A binder for this site has to cover an oily surface without mistreating the polar groups scattered across it. On the target, a bacterial DUF433 domain-containing protein, leucines, valines and a phenylalanine lie alongside glutamates and hydroxyl groups, which give up their water reluctantly unless offered another partner.

The target sequence: MNLVIDEKELKFLPVTIDPDIVSGAPVFKGTRVPVEALLTNLEAGLSLDEFLQNFPTVTRQQAIQVLEFSKATLLKLAKSA

The starting design, a 64-residue minibinder: MTEAERRLIALKKDAKALAAEIVREWNAGGGSLTREQRRRIFKKIIRLAKILWRIVGIPLKAMQ

Predicted complex (target, then binder):
């Protein structure tokens, strides 16, 4: 597996890890909302707008940054598959 | 090898396997995927994204 994550890209993500928040899962900065919650809501068929309504501490900008990073990284992974 | 390194290796293996499943199923459709096939592939893409964020969590924690 040749997936390489550029640490400089990670620096600008609105995501933090705190072992006391969701057992150290990545959460949106300034919140207790895990990044995975966005993905689970999309999987269930909810729109980004519906997710933001349900998790109002997460900003649209934060969610978009996470989705854009996810897309770019998954495309790199798909190329090596 | 540390526990973090061991976990990273396992996550990357899972991601590779799932990516291969997605590509295989996409190609098996020959450009004509049913609604059910598209839904199944979408869910696998979301599962792959979840694995991605678990992988990202390892170096992100080191930067804290």
């Amino acid at each position: 597996m040749n997936l390489v994550i550029d640490e400089k890209e990670l620096k600008f993500l609105p995501v933090t890890i705190d072992p006391d928040i969701v057992s150290g899962a990545p959460v949106f900065k300034g919140t207790r909302v895990p990044v995975e919650a966005l993905l689970t809501n999309l999987e269930a068929g909810l729109s980004l707008d519906e997710f933001l309504q349900n998790f109002p501490t997460v900003t649209r900008q934060q969610a978009i940054q996470v989705l854009e990073f996810s897309k770019a990284t998954l495309l790199k992974l798909a190329k090596s598959a | 090898m540390t526990e973090a390194e061991r976990r990273l290796i396992a996550l990357k293996k899972d991601a590779k396997a799932l990516a291969a499943e997605i590509v295989r199923e996409w190609n098996a459709g020959g450009g004509s995927l049913t609604r059910e096939q598209r839904r199944r592939i979408f869910k696998k893409i979301i599962r792959l994204a979840k694995i991605l964020w678990r992988i990202v969590g390892i170096p992100l924690k080191a930067m804290q």

All structures and binding changes described here were computed, not measured. At the start, the binder's second helix made most of the contacts. Each candidate was built on the running best and compared with it.

The first candidate was K43R/A49L/V56N, all in helix 2. Lys43 had grazed the target's Glu43, Ala49 had rested on its Leu39, and Val56 on its Ile5 and Phe69. What followed for predicted binding was severe impairment. No reliable complex emerged. Leucine may have crowded a small space, or asparagine may have been too polar for its greasy neighbours, but the effects could not be separated.

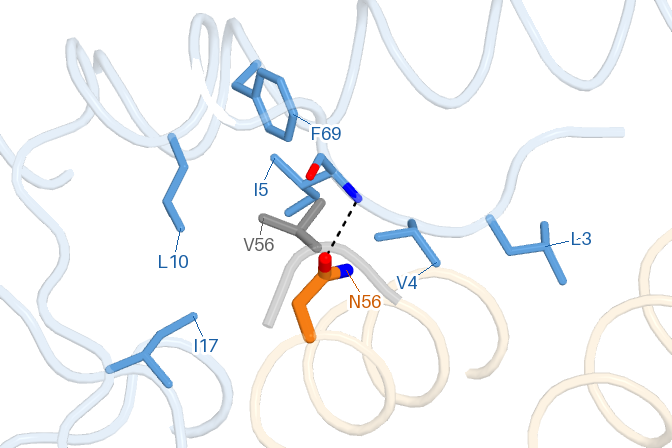
V56N near the target's Ile5, Leu10 and Phe69, with the old side chain gray, the new one orange and target residues blue. The close-ups each come from a single predicted structure, whose polar contacts are dashed; the description keeps to bonds found in a majority of the models.

I46R replaced a helix 2 isoleucine that lay against the target's Leu39 and Glu43. The binder was now predicted to bind far less readily, and it could not be placed with confidence. Arginine might seem a natural partner for the glutamate, but the nonpolar contact with Leu39 probably mattered more.

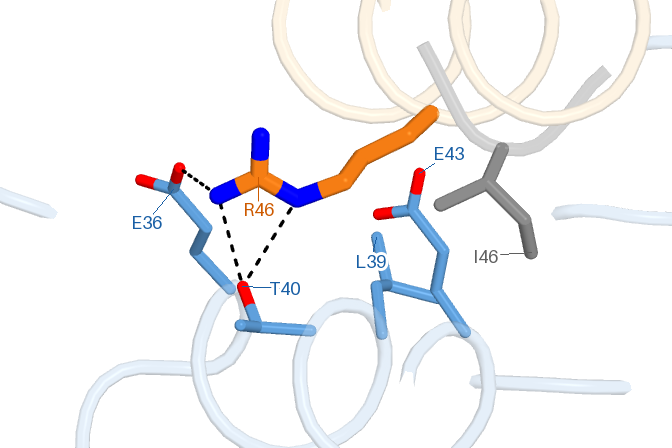
I46R beside the target's Leu39 and Glu43.

I45L/W53I/I55Q also altered helix 2. Trp53 had nestled among the target's Leu13, Val15, Val35, Val66 and Phe69 and hydrogen-bonded to its Ser70, while Ile45 had brushed its Leu74 and Ile55 had met its Leu3. In the calculations, the trio appeared to compromise binding. No dependable arrangement was found. Losing the broad indole ring was the obvious suspect, though that change was not tested alone.

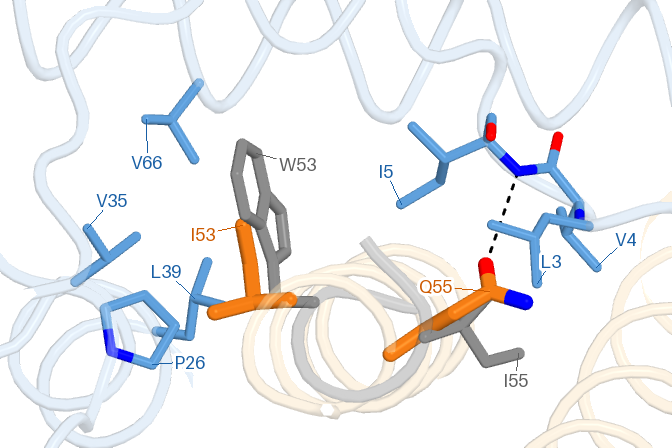
W53I and I55Q with the target's Leu3, Val35 and Val66.

G57N added a side chain to helix 2 where glycine had only skimmed the target's Ile17 and Pro26. Afterward, the binder was expected to bind more loosely. Asn57 leaned on Pro26 and hydrogen-bonded to the backbone of the target's Ala25, but the binder shifted, losing contacts with the target's Thr40, Phe69 and Leu74. Making room for asparagine apparently cost more than the new bond repaid.

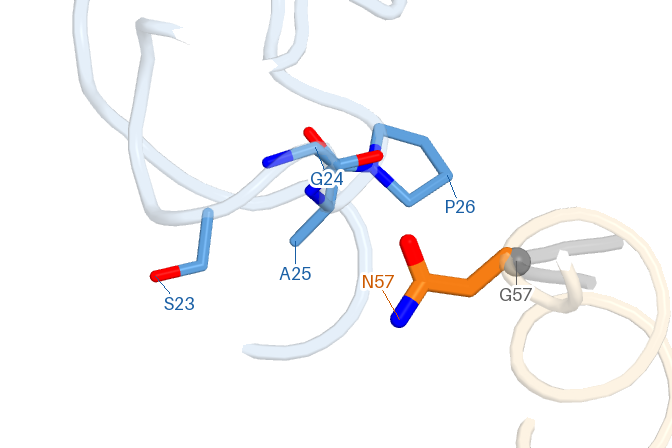
G57N near the target's Ala25 and Pro26, with the old binder laid onto the new pose.

K50Y removed a helix 2 lysine that stretched across the target's Glu36, Leu39 and Thr40, hydrogen-bonding to that threonine and forming a salt bridge with its Glu43. The modelled complex was much looser than with the running best, and its geometry was uncertain. A rigid, neutral ring presumably could not replace a flexible positive charge between glutamates.

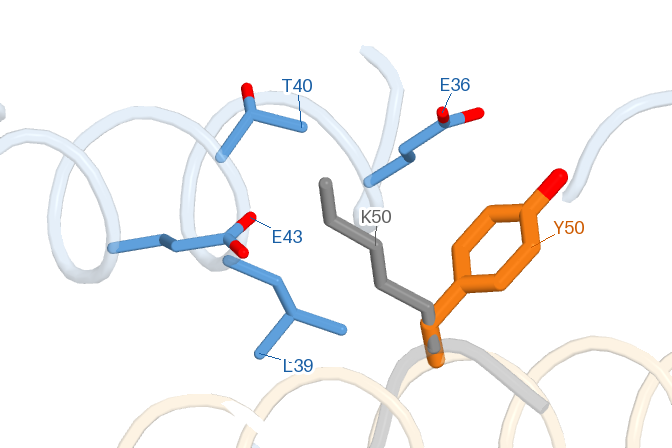
K50Y among the target's Glu36, Leu39, Thr40 and Glu43.

K50R exchanged the same lysine, with its links to the target's Thr40 and Glu43, for arginine. The computed call was essentially no change, so the starting design remained the running best. Arg50 lacked the hydrogen bond to Thr40 but formed salt bridges with both Glu36 and Glu43 on the target. Either long, positive side chain seemed to serve.

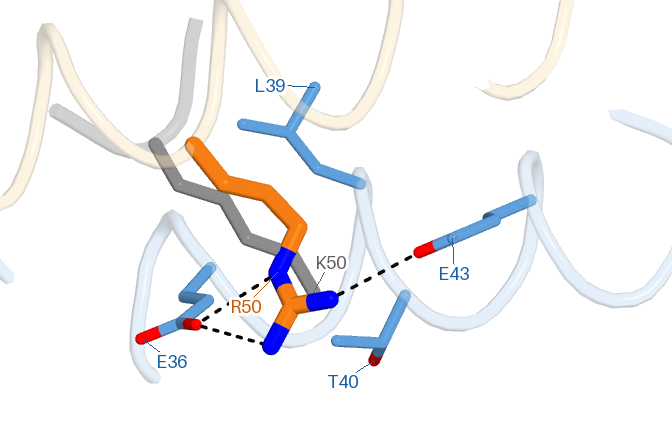
K50R with the target's Glu36, Leu39, Thr40 and Glu43.

I58L changed a helix 2 residue that had no lasting contact with the target. The predicted result was a large enhancement, and this candidate became the running best. Leu58 made no steady contact either. Elsewhere, the binder's Arg47 gained a salt bridge to the target's Glu43 and Trp53 reached the target's Leu10 and Pro26, while some packing on its Phe69, Leu74 and Leu77 disappeared. These trades did not clearly explain the gain; leucine's greater preference for helices may have contributed.

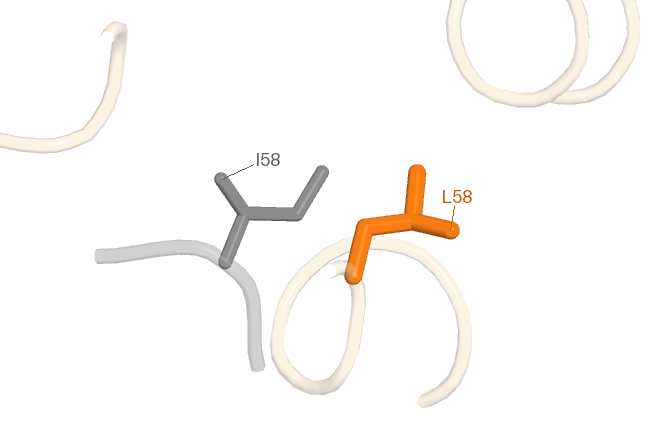
I58L, with no target residue close enough to draw.

With Leu58 carried forward, K50I replaced the lysine that still bonded to the target's Thr40 and Glu43. The binder was now predicted to bind much less readily. It moved on the target, bringing Ile50 against the target's Pro26 and separating its own Lys16 from the target's Met1. As with tyrosine, removing the charge seemed to release an anchor.

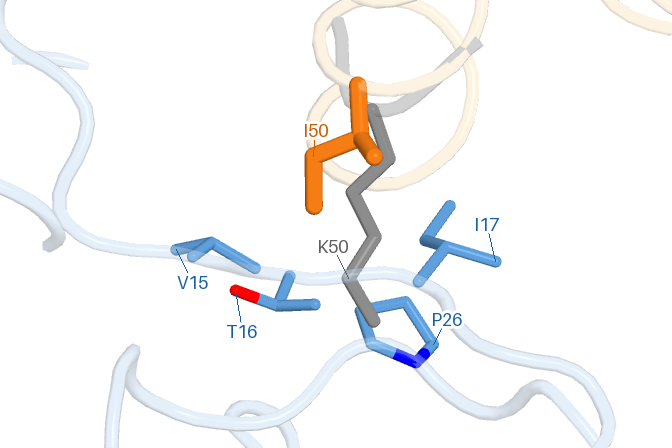
K50I near the target's Ile17 and Pro26, with the old binder laid onto the new pose.

K16P altered helix 1, where Lys16 had rested on the target's Met1. In the model, it appeared to compromise binding badly. Pro16 touched the target's Ala81 instead, while the binder's Arg47 lost its salt bridge and Lys50 its hydrogen bond. Proline lacks the backbone hydrogen that a helix needs, so a distortion may have spread through the binder.

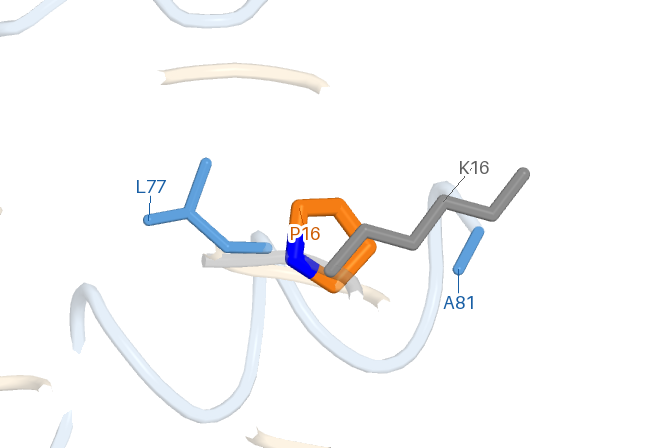
K16P near the target's Leu77 and Ala81, with the old binder laid onto the new pose.

K16R put arginine at that same contact with the target's Met1. After this substitution, the binder was expected to bind about as before, and the lysine stayed. Arg16 found no steady partner, suggesting that the Met1 contact was dispensable and that proline's trouble had been in the backbone.

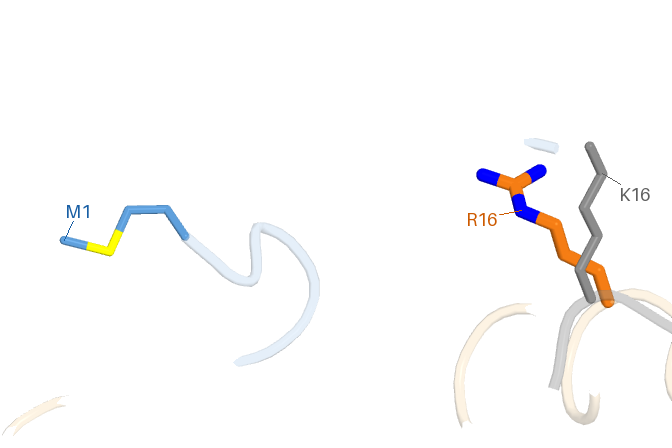
K16R and the target's Met1.

E5K/R24D/K50R reversed the charges of two helix 1 residues that had no steady target contacts, and replaced the lysine paired with the target's Glu43. The predicted complex was looser than with the running best. Arg50 again bridged the target's Glu36 and Glu43, while Lys5 and Asp24 stayed unengaged. Since K50R alone had been neutral in the starting design, the reversals may have disturbed the binder's own electrostatics, though the contacts did not settle this.

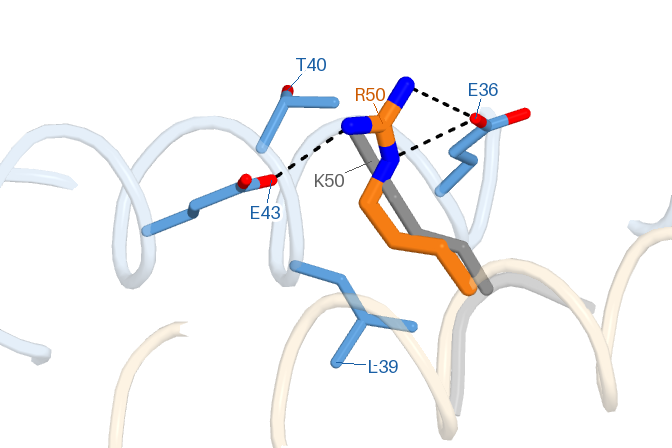
K50R beside the target's Glu36, Leu39, Thr40 and Glu43.

I46K placed lysine where isoleucine now covered the target's Leu39, Leu42 and Glu43. The computed call was a heavy loss. As with arginine, no trustworthy complex resulted, strengthening the inference that this position needed a hydrophobic side chain despite the nearby acid.

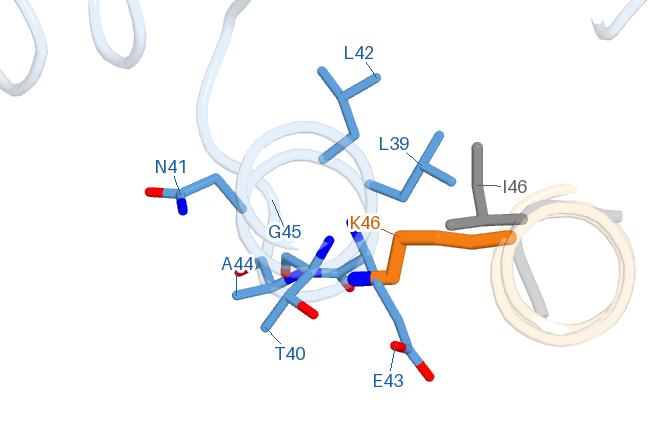
I46K near the target's Leu39, Leu42 and Glu43, with the variant laid onto the earlier design's pose.

A15V enlarged a helix 1 alanine that had scarcely reached the target's Met1. What followed for predicted binding was enhancement, and the substitution joined I58L in the running best. The binder resettled with Val15 against the target's Leu74, Leu77 and Ala78, and its own Leu8 and Leu11 joined that patch. A somewhat larger nonpolar group apparently helped draw helix 1 into the interface.

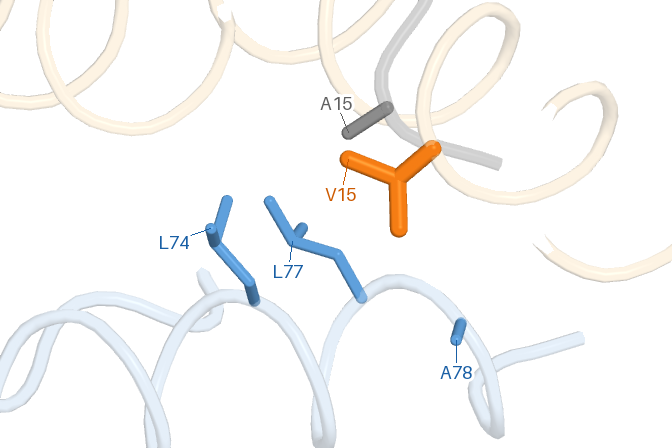
A15V with the target's Leu74, Leu77 and Ala78, the old binder laid onto the new pose.

V23A trimmed a helix 1 valine that had no persistent contact with the target. The binder was predicted to bind much as before, and the candidate was set aside. Ala23 was equally uninvolved, so the lost bulk probably mattered little.

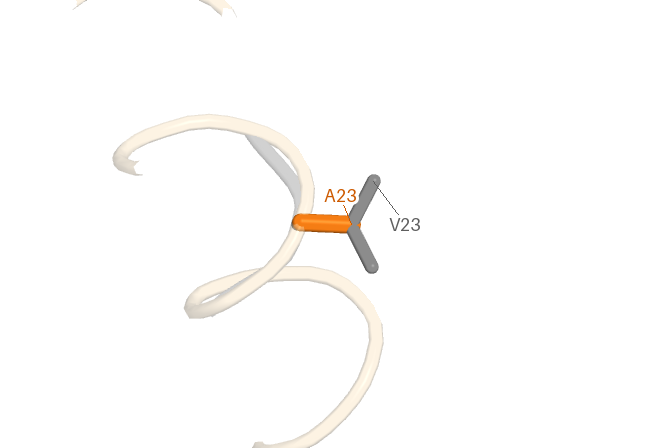
V23A, with no target residue near enough to show.

V23A/I51R/P59I combined that trim with changes to Ile51 and Pro59 in helix 2, neither of which steadily touched the target in the running best. In the calculations, the set appeared to boost binding, and all three substitutions were carried forward. Ile59 settled against the target's Ile5 and Leu10, and the binder's Leu52 regained the target's Ser70 and Leu74. Ala23 and Arg51 made no lasting contacts. Replacing proline with a larger hydrophobe was a plausible cause, but no candidate separated it from I51R.

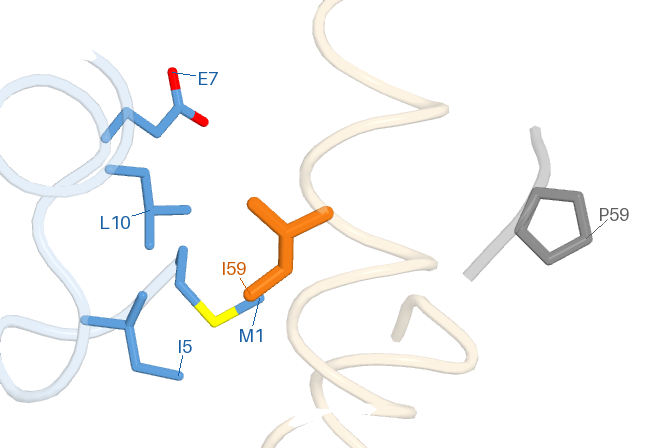
P59I near the target's Ile5 and Leu10, with the old binder laid onto the new pose.

K12I/G57I/M63D spanned both helices. Lys12 had lain along the target's Leu77 and Ser80 and hydrogen-bonded to its Ala81 backbone, Gly57 had grazed its Pro26, and Met63 had rested on its Glu7 and Lys11. After these changes, the binder was expected to bind more loosely. Ile12 kept only Leu77, Ile57 pressed on Pro26, and Asp63 sat near the like-charged Glu7. Repulsion, crowding and the lost hydrogen bond could each have contributed.

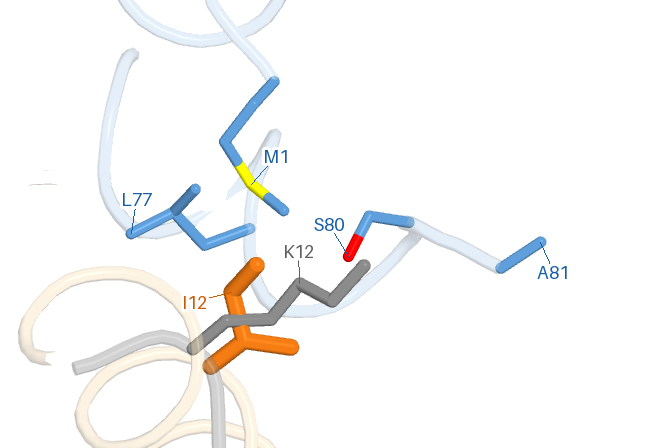
K12I beside the target's Leu77, Ser80 and Ala81.

L52Q/W53Y/G57F reworked helix 2. Leu52 had covered the target's Ser70, Thr73 and Leu74, Trp53 had filled the hydrophobic pocket beside them, and Gly57 had sat near the target's Pro26. The modelled complex was far looser than with the running best. Gln52 hydrogen-bonded to Ser70 and Thr73, and Phe57 spread over the target's Val15, Ile17, Pro26 and Val35. Tyr53, however, retained only the target's Val66 and Phe69, bonding to the valine's backbone. The new interactions may not have made up for the tryptophan's fit, although no single substitution could be blamed.

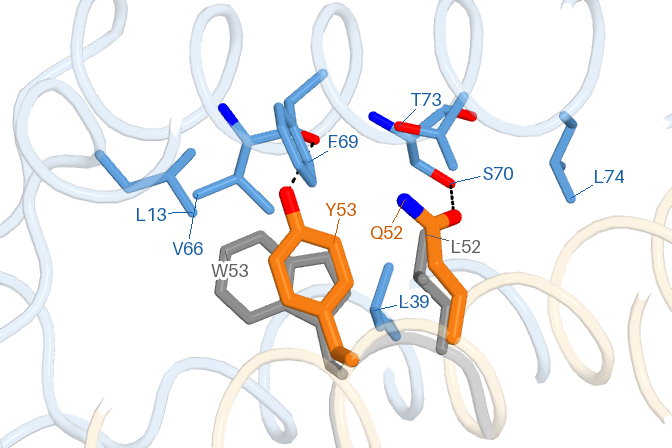
W53Y and L52Q among the target's Val66, Phe69, Ser70 and Thr73.

K12Q replaced the helix 1 lysine that reached the target's Leu77, Ser80 and Ala81. The predicted call was no real change, and the running best stood. Gln12 stayed against Leu77 and hydrogen-bonded to its backbone, suggesting that a neutral donor could do this job too.

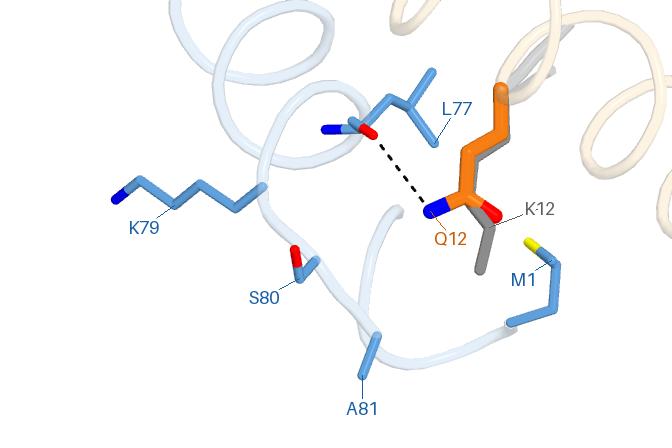
K12Q with the target's Leu77, Ser80 and Ala81.

The best design overall carried A15V/V23A/I51R/I58L/P59I. It was predicted to bind far better than the start, with a confidently modelled interface.

Its sequence: MTEAERRLIALKKDVKALAAEIAREWNAGGGSLTREQRRRIFKKIIRLAKRLWRIVGLILKAMQ

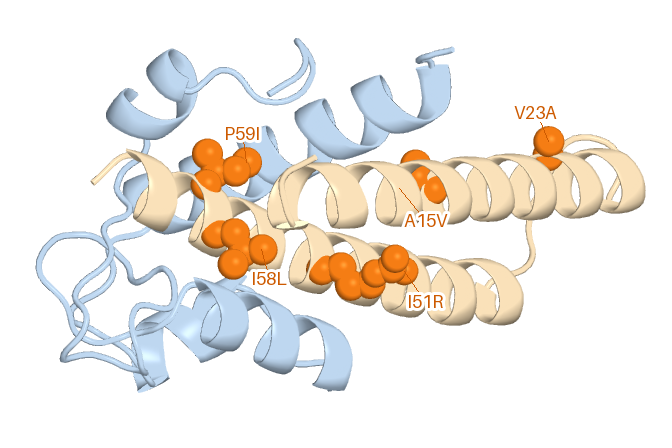
The whole final complex, with the target pale blue, the binder pale orange and side chains that differ from the start as orange spheres.

Taken together, the predictions favored a hydrophobic face on helix 2 with a positive edge. At its centre, Trp53 filled the pocket around the target's Val35, Val66 and Phe69 while bonding to its Ser70, supported by the binder's Ala49, Leu52 and Val56, although these positions were only changed in combinations. Single substitutions gave firmer evidence for a nonpolar residue at binder position 46, over the target's Leu39 and Leu42, and for lysine or arginine at 50, between its Glu36 and Glu43.

Around that core, the predictions favored valine at binder position 15 against the target's Leu74, Leu77 and Ala78, leucine at 58 despite its lack of direct contact, and, less certainly, isoleucine at 59. Position 12 accepted lysine or glutamine. They disfavored a positive charge at 46, an uncharged replacement at 50 and proline at 16. Every candidate that enlarged Gly57 or replaced Trp53 was also predicted to bind worse, even when it made new hydrogen bonds.